# Design review: a minibinder for a TetR-type regulator

The starting design is a helical minibinder of 79 residues, and the prediction finds no settled position for it on the target. That target is a Eubacteriales protein annotated as a transcriptional regulator with a Firmicutes-type TetR C-terminal domain; the sequence here may cover only one domain.

Target: MEEIREVCNYFYENRNFYRKALKVEGQNSFSEHFREYCEPILKFRLSNYLLGDDIDDFELNFFTDAIVCTIERWLLEKDCMTSDELVDRLLRLVRRSTETLHEELNPKE

Starting design: SEEELEEEMEALVDFFERKVEENPGEFSEEAKEALERVRAAIGYSKEERRRLIKKLMSESQGNPLAILMLLALYIVFVN

In silico complex, binder last:
């Protein structure tokens, strides 16, 4: 996750440029490629961090889509939070969600 | 493990090489050269891979597609 934090730091430090890339007419190719390039990486990293046979492809796709969408929205916000706060919130959401699923699938039996 | 990381690095470079082949007009010559250098760096140390990709990103400023490719490569290569 440290490498992902470094990448988010890069986007945050250069957010004025990338915000324009996401918004400016003729930049649709960047937005489409952003999602296309991020998805396979996030899927690989999420499977490692979710740690369970209990997470199937549907759940992996759900979290991947949510994270990509969240990062895109974060870059477009006028007063975006710091990259450290973003990553911390995303990790907490993923961790809490996987813990809840584990409890439902493996109740105290 | 080092073997799993190397497999991931090779798979990601393969992915981008396919994108270049499928879309020959969308990648600048500088982006194609950067990708070739990244493939050659699979055998480098982690620190050498970090330095190379950061250097390539610095050289690619103003080219958002090249930067996006390099950031994806960075996540895997510097793991």
């Amino acid at each position: 996750m440290e490498e992902i934090r470094e990448v988010c730091n890069y986007f945050y430090e250069n957010r004025n440029f990338y915000r324009k890339a996401l918004k400016v007419e003729g930049q649709n190719s960047f937005s489409e490629h952003f999602r296309e390039y991020c998805e396979p990486i996030l899927k690989f990293r999420l499977s490692n961090y979710l740690l369970g046979d209990d997470i199937d492809d549907f759940e992996l796709n759900f979290f991947t889509d949510a994270i990509v969408c969240t990062i895109e929205r974060w870059l477009l916000e006028k007063d975006c939070m710091t990259s450290d706060e973003l990553v911390d919130r995303l990790l907490r959401l993923v961790r809490r969600s996987t813990e809840t699923l584990h409890e439902e699938l493996n109740p105290k039996e | 493990s080092e073997e799993e990381l190397e497999e991931e690095m090779e798979a990601l470079v393969d992915f981008f090489e396919r994108k270049v082949e499928e879309n020959p007009g969308e990648f600048s010559e500088e982006a194609k050269e950067a990708l070739e250098r990244v493939r050659a760096a699979i055998g480098y140390s982690k620190e050498e891979r970090r330095r190379l990709i950061k250097k390539l990103m610095s050289e690619s400023q103003g080219n958002p597609l090249a930067i996006l490719m390099l950031l994806a490569l960075y996540i895997v290569f510097v793991n």

Every gain, loss and unchanged result described here is a computed estimate rather than a measurement, as is every structure. Each mutant is made from, and compared with, the best design so far, called the incumbent. All substitutions are in the binder.

## 1. Tyr74Val

With Tyr74Val, predicted binding is weaker. A large aromatic side chain in the binder's fourth helix becomes a small branched one, but neither version docks reliably, so contacts cannot explain the difference. The starting design remains the incumbent.

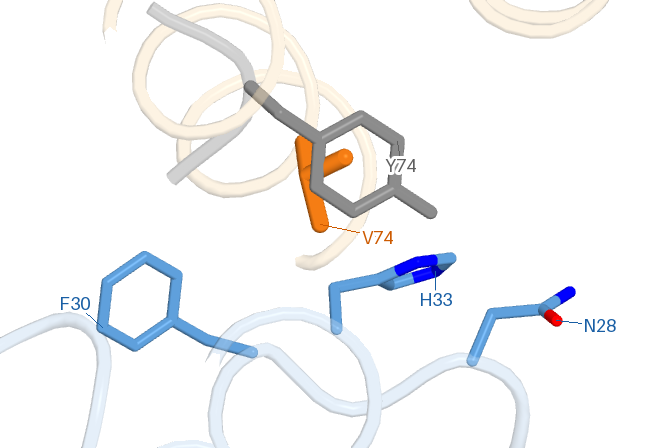
Tyr74Val near target Asn28, Phe30 and His33, with the old binder overlaid on the new pose, the old side chain gray, the new one orange and target residues blue. These views use one predicted model apiece and draw its polar contacts as dashes; the text goes by what most predictions agree on, which may be fewer bonds.

## 2. Ala72Met

Ala72Met ranks higher and becomes the incumbent. The binder now takes a defined position, with the methionine reaching from helix 4 to target Tyr37, Cys38 and Ile41. A long, flexible, nonpolar side chain probably anchors the helix to a patch that alanine is too short to reach.

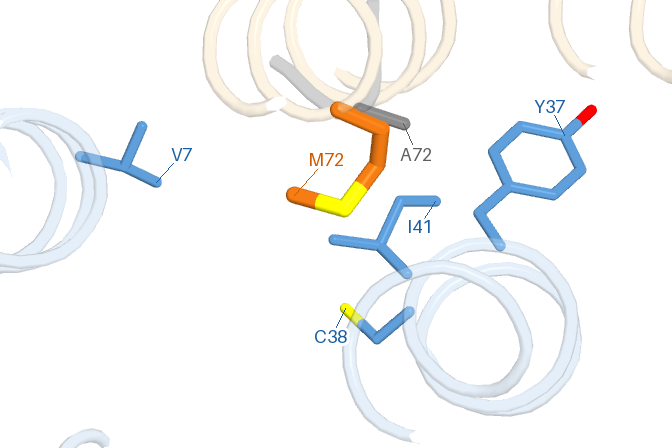
Ala72Met with target Val7, Tyr37, Cys38 and Ile41.

## 3. Phe16Leu + Lys19Glu + Ile75Val

Predicted affinity falls sharply with Phe16Leu + Lys19Glu + Ile75Val. In the incumbent, binder Phe16 rests against target Tyr37, binder Lys19 forms a salt bridge with target Glu36, and binder Ile75 meets target Glu3, Ile4, Val7 and Ile41. The mutant has no dependable placement. Smaller nonpolar side chains and charge repulsion could both contribute, and the set is dropped.

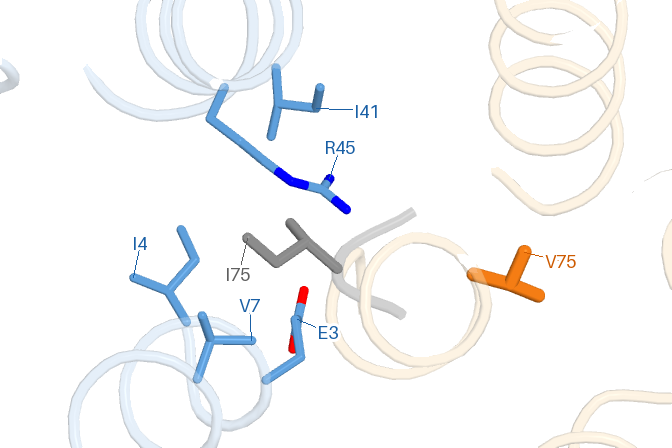
Ile75Val overlaid on the earlier pose, with target Ile4, Val7, Ile41 and Arg45.

## 4. Leu65Tyr

Leu65Tyr makes the modelled interaction stronger and is carried forward. The leucine lies against target His33 and Tyr37; the tyrosine contacts target Phe30 and His33 and hydrogen-bonds to the Phe30 backbone. Binder Leu68 also gains contact with target Phe11. A ring tipped with a hydroxyl seems to suit this mix of aromatic surface and accessible backbone.

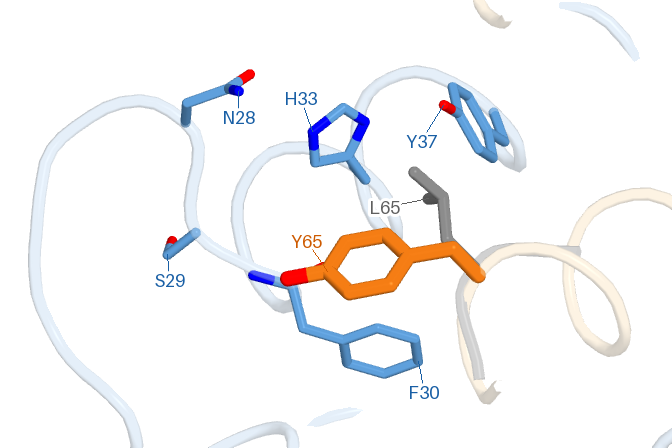
Leu65Tyr with target Asn28, Phe30, His33 and Tyr37.

## 5. Ile67Thr

Ile67Thr comes out far ahead in the prediction and takes over as incumbent. Where isoleucine leans on target Tyr10, threonine hydrogen-bonds to target Tyr18, suggesting that a small polar group fits better here. Contacts with target Arg45 shift too: binder Glu8 loses its salt bridge, and binder Ile75 trades a backbone hydrogen bond for packing.

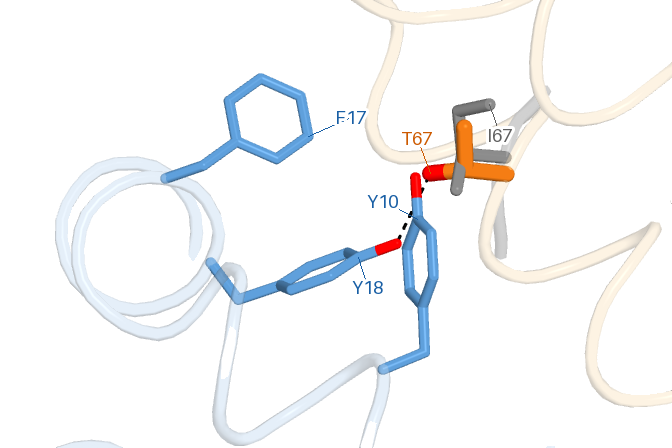
Ile67Thr with target Tyr10, Phe17 and Tyr18.

## 6. Met72Gly

After Met72Gly, predicted binding is much weaker. The side chain that touches target Tyr37, Cys38 and Ile41 is gone, and the binder no longer settles in place. This supports an anchoring role for methionine, which stays, although glycine may also destabilize the helix.

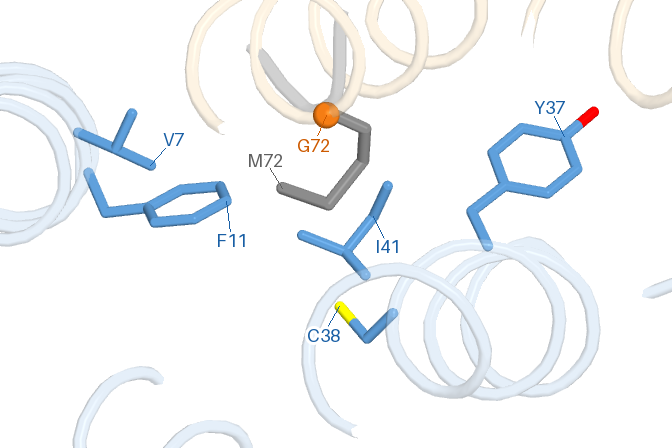
Met72Gly with target Tyr37, Cys38 and Ile41.

## 7. Met57Leu

Met57Leu leaves predicted affinity about level and is not adopted. Both side chains reach from helix 3 to target Tyr10, so either nonpolar residue appears adequate. Elsewhere, binder Ile75 picks up target Ile4, while binder Lys19 loses its packing against target Glu36.

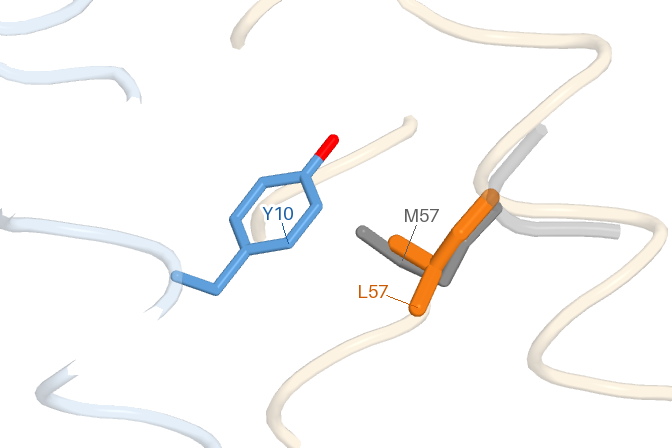
Met57Leu beside target Tyr10.

## 8. Asn23His

The Asn23His mutant ranks lower, so asparagine stays. This loop residue only grazes target Asn28, His33 and Tyr37, whereas histidine sits more firmly against the first two. The changes elsewhere match those seen with the neutral Met57Leu, and the contacts do not clearly explain the decline.

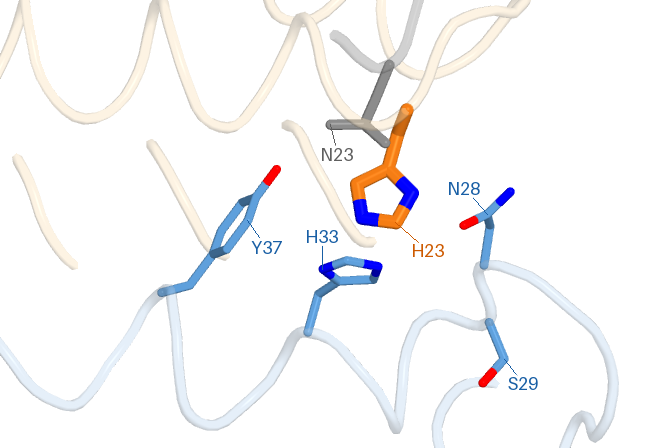
Asn23His with target Asn28, Ser29, His33 and Tyr37.

## 9. Arg50Ile + Leu71Met + Ile75Val

With Arg50Ile + Leu71Met + Ile75Val, the modelled interaction gets much weaker. Binder position 50 loses its salt bridge to target Glu6, and position 71 keeps target Val7 and Tyr10 but loses Phe11. Valine at 75 retains its neighbors and adds target Ile4 and a backbone hydrogen bond to Arg45. The first two substitutions therefore look more suspect, though neither is isolated. None is kept.

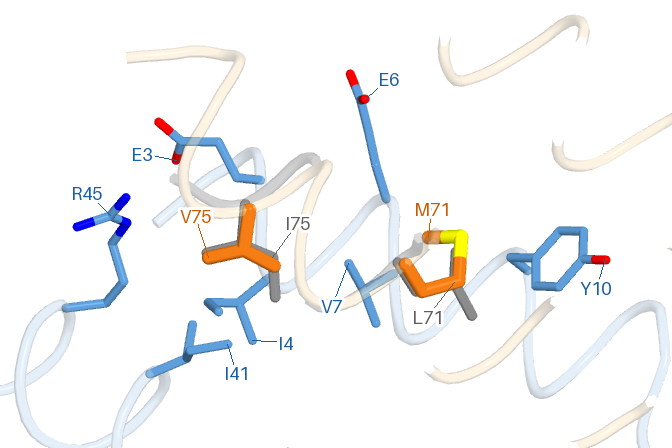
Ile75Val and Leu71Met with target Ile4, Val7, Tyr10, Ile41 and Arg45.

## 10. Arg18Glu + Ile75Leu + Asn79Gln

Predicted affinity rises with Arg18Glu + Ile75Leu + Asn79Gln, and all three enter the incumbent. Leucine at 75 keeps target Val7 and Ile41, adds Glu3 and Ile4, and exchanges packing against Arg45 for a backbone hydrogen bond. Glutamine at 79 preserves a hydrogen bond to target Arg45 and also lies against it. Position 18 has no lasting target contact in either form.

Elsewhere, binder Phe16 gains target Ile41 and binder Asn23 hydrogen-bonds to target Tyr37, while binder Met72 loses that tyrosine and binder Glu22 nears the like-charged target Glu36. A better fit at the binder's C-terminus is plausible, but no single substitution can be credited.

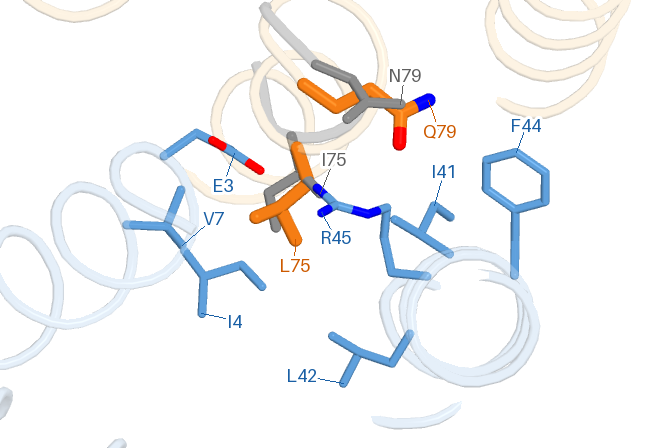
Ile75Leu and Asn79Gln with target Glu3, Ile4, Val7, Ile41 and Arg45.

## 11. Arg50Tyr + Pro64Val + Leu75Thr

Arg50Tyr + Pro64Val + Leu75Thr comes out far behind in the prediction and is discarded. It replaces the arginine paired with target Glu6, alters the proline nestled among target Phe17, Tyr18, Ala21 and Phe30, and puts a polar group where leucine meets target Ile4, Val7 and Ile41. Docking becomes uncertain, and any of these could be responsible.

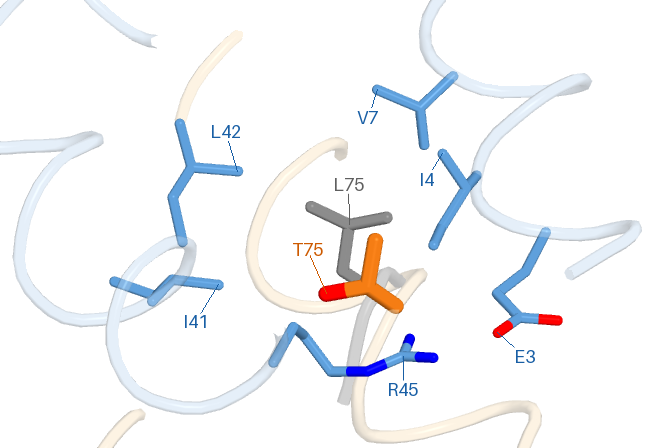
Leu75Thr overlaid on the earlier pose, with target Ile4, Val7, Ile41 and Arg45.

## 12. Tyr74Val

On the present incumbent, Tyr74Val makes predicted binding much weaker. The tyrosine now lies along target Glu3, Glu6 and Val7 and hydrogen-bonds to Glu6. Valine has neither the reach nor the hydroxyl and is less suited to a helix, which may explain why the mutant finds no reliable position. Tyrosine stays.

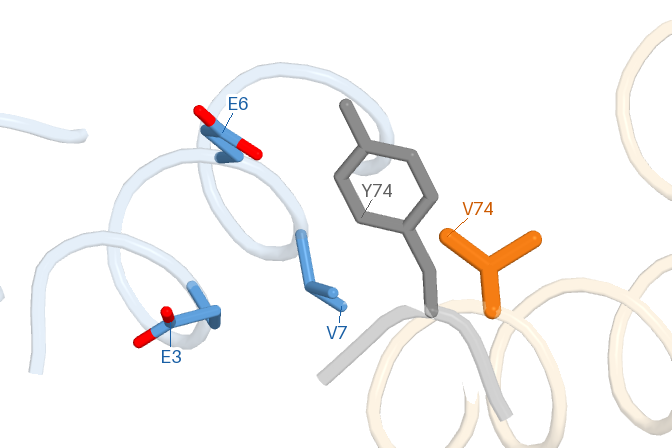
Tyr74Val with target Glu3, Glu6 and Val7.

## 13. Leu75Lys

Leu75Lys ranks far lower and is rejected. Leucine occupies a largely nonpolar site formed by target Ile4, Val7 and Ile41, and with lysine the binder's placement is unresolved. The likely cost is burying a charge there, close to the positive target Arg45.

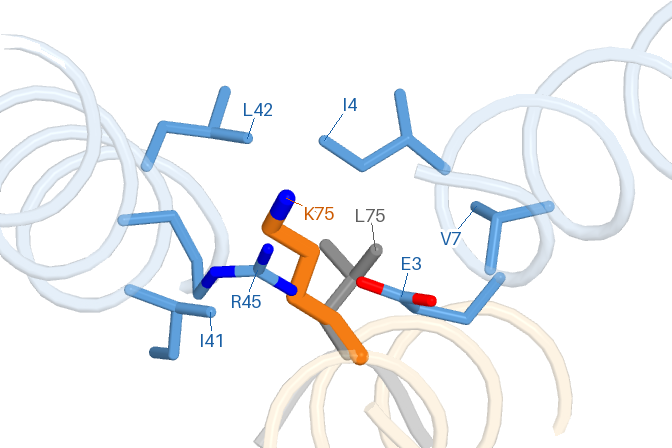
Leu75Lys overlaid on the earlier pose, with target Ile4, Val7, Ile41 and Arg45.

## 14. Lys19Ile + Leu68Asp + Tyr74Val

With Lys19Ile + Leu68Asp + Tyr74Val, predicted affinity falls steeply, and the incumbent stands. No clear binding mode survives. Binder Leu68 normally sits among target Phe11, Phe30, Phe34, Tyr37 and Cys38, probably a poor setting for aspartate, and isoleucine at 19 cannot form the salt bridge to target Glu36. Tyr74Val is very damaging alone, however, so the cost of the other two is unknown.

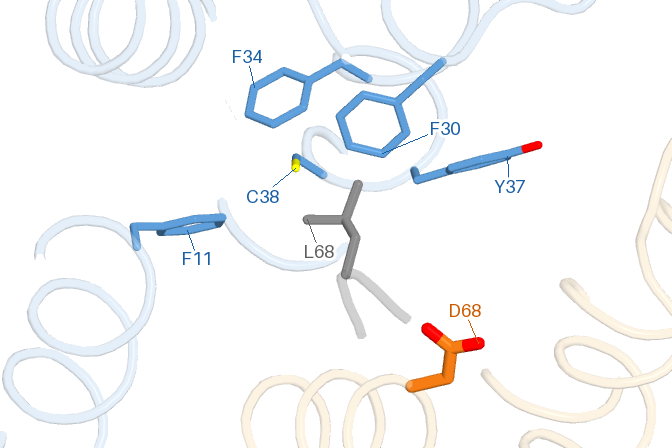
Leu68Asp overlaid on the earlier pose, with target Phe11, Phe30, Phe34, Tyr37 and Cys38.

## 15. Glu8Ser + Leu71Met + Tyr74Met

The modelled interaction gets far weaker with Glu8Ser + Leu71Met + Tyr74Met, which is set aside. In the incumbent, binder Glu8 touches target Phe44, binder Leu71 meets target Val7, Tyr10 and Phe11, and binder Tyr74 hydrogen-bonds to target Glu6. The mutant cannot be placed with confidence. Methionine may lack the shapes these sites favor, but the effects cannot be separated.

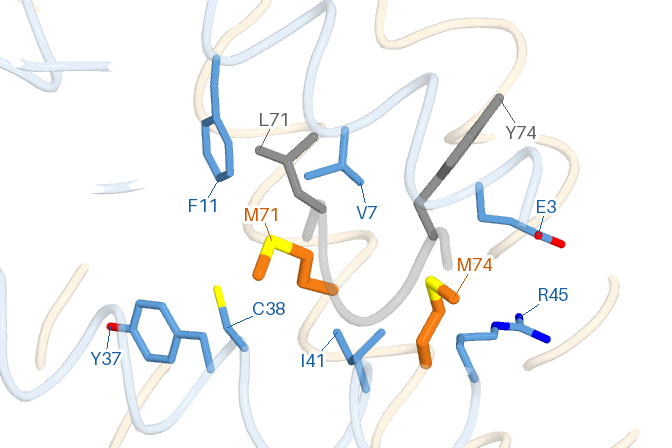
Leu71Met and Tyr74Met with target Glu3, Val7, Phe11, Tyr37 and Ile41.

## 16. Lys19Tyr + Asn63Val + Gln79Tyr

Lys19Tyr + Asn63Val + Gln79Tyr ranks much lower and is not retained. Tyrosines replace the binder's polar partners for target Glu36 and Arg45, and the docking loses definition. Binder Asn63 only brushes target Phe17, but valine might disturb the loop leading into helix 4. Which change matters most is unclear.

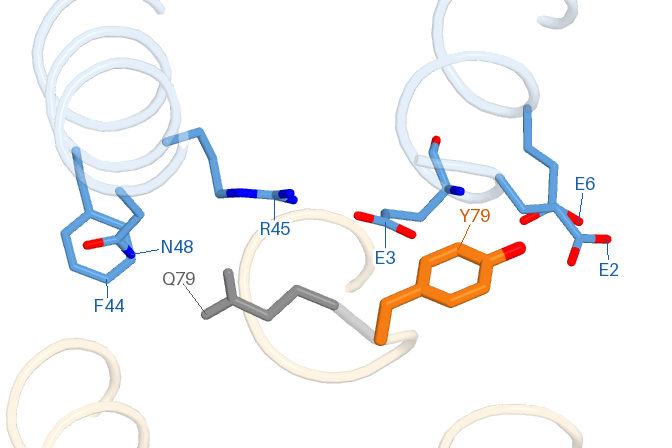
Gln79Tyr overlaid on the earlier pose, with target Phe44, Arg45 and Asn48.

## 17. Glu8Pro + Arg50Val + Leu71Lys

For Glu8Pro + Arg50Val + Leu71Lys, predicted binding is far weaker, leaving the incumbent unchanged. The mutant lacks a settled orientation, and each substitution offers a possible cause. Proline can disrupt helix 1, valine cannot pair with target Glu6, and lysine brings charge to the nonpolar patch of target Val7, Tyr10 and Phe11.

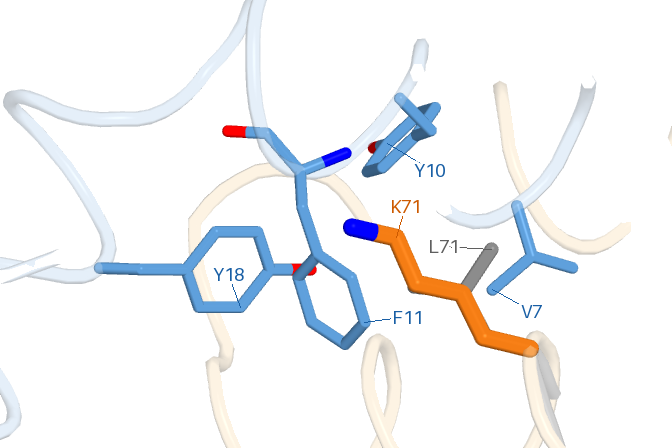
Leu71Lys overlaid on the earlier pose, with target Val7, Tyr10, Phe11 and Tyr18.

## 18. Pro64Ala

Pro64Ala comes out about even in the prediction, and proline is retained. Alanine keeps contact with target Phe17 and Phe30 while giving up Tyr18 and Ala21. Those lost contacts apparently add little at this position.

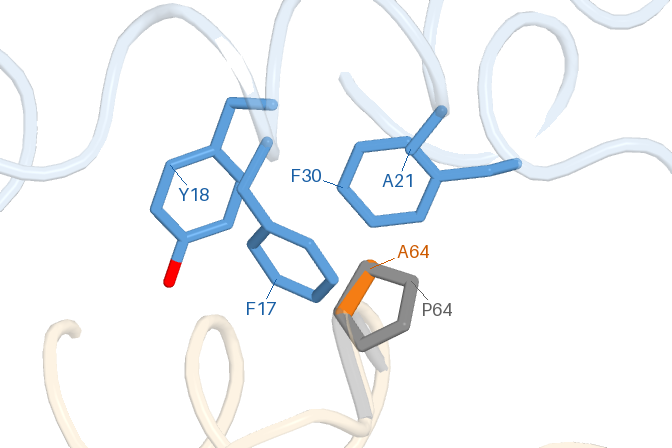
Pro64Ala with target Phe17, Tyr18, Ala21 and Phe30.

## The final design and what the target favors

The best design is mutant 10, which carries Arg18Glu + Leu65Tyr + Ile67Thr + Ala72Met + Ile75Leu + Asn79Gln. It ranks far higher than the start and has a confidently predicted interface.

Final design: SEEELEEEMEALVDFFEEKVEENPGEFSEEAKEALERVRAAIGYSKEERRRLIKKLMSESQGNPYATLMLLMLYLVFVQ

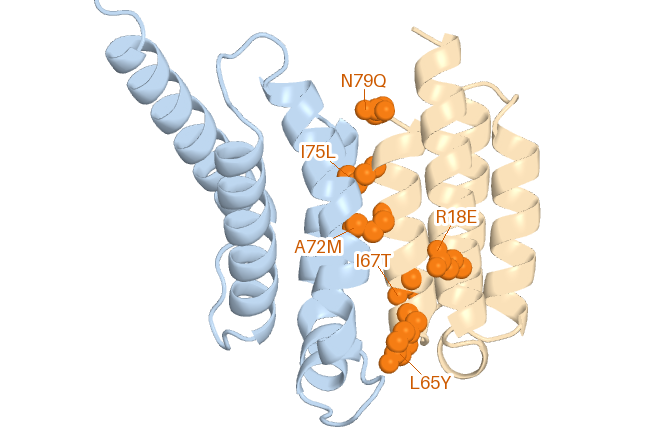
The whole final complex, with the target pale blue, the binder pale orange and side chains that differ from the start as orange spheres.

The predictions favor a nonpolar helical face, here binder Leu68, Leu71, Met72 and Leu75, laid across the target surface around Val7, Phe11, Phe34, Cys38 and Ile41. Single substitutions support a long nonpolar side chain at 72 and an uncharged one at 75. From helix 1, binder Leu12, Phe15 and Phe16 extend the coverage over target Tyr37, Pro40 and Ile41.

Around this core, the predictions favor hydroxyl-bearing residues: binder Tyr65 by the target backbone at Asn28 and Phe30, binder Thr67 at target Tyr18, and binder Tyr74 at target Glu6. The best design also pairs binder Lys19 with target Glu36, binder Arg50 and Lys54 with target Glu6, and binder Gln79 with target Arg45, though none of these is tested alone. The binder tolerates leucine at 57 and alanine at 64.

The predictions disfavor glycine or alanine at binder position 72, valine at 74, lysine at 75 and histidine at 23. Less directly, the combined mutants argue against placing charges at 68 or 71 and against removing the salt bridges at the edge of the interface.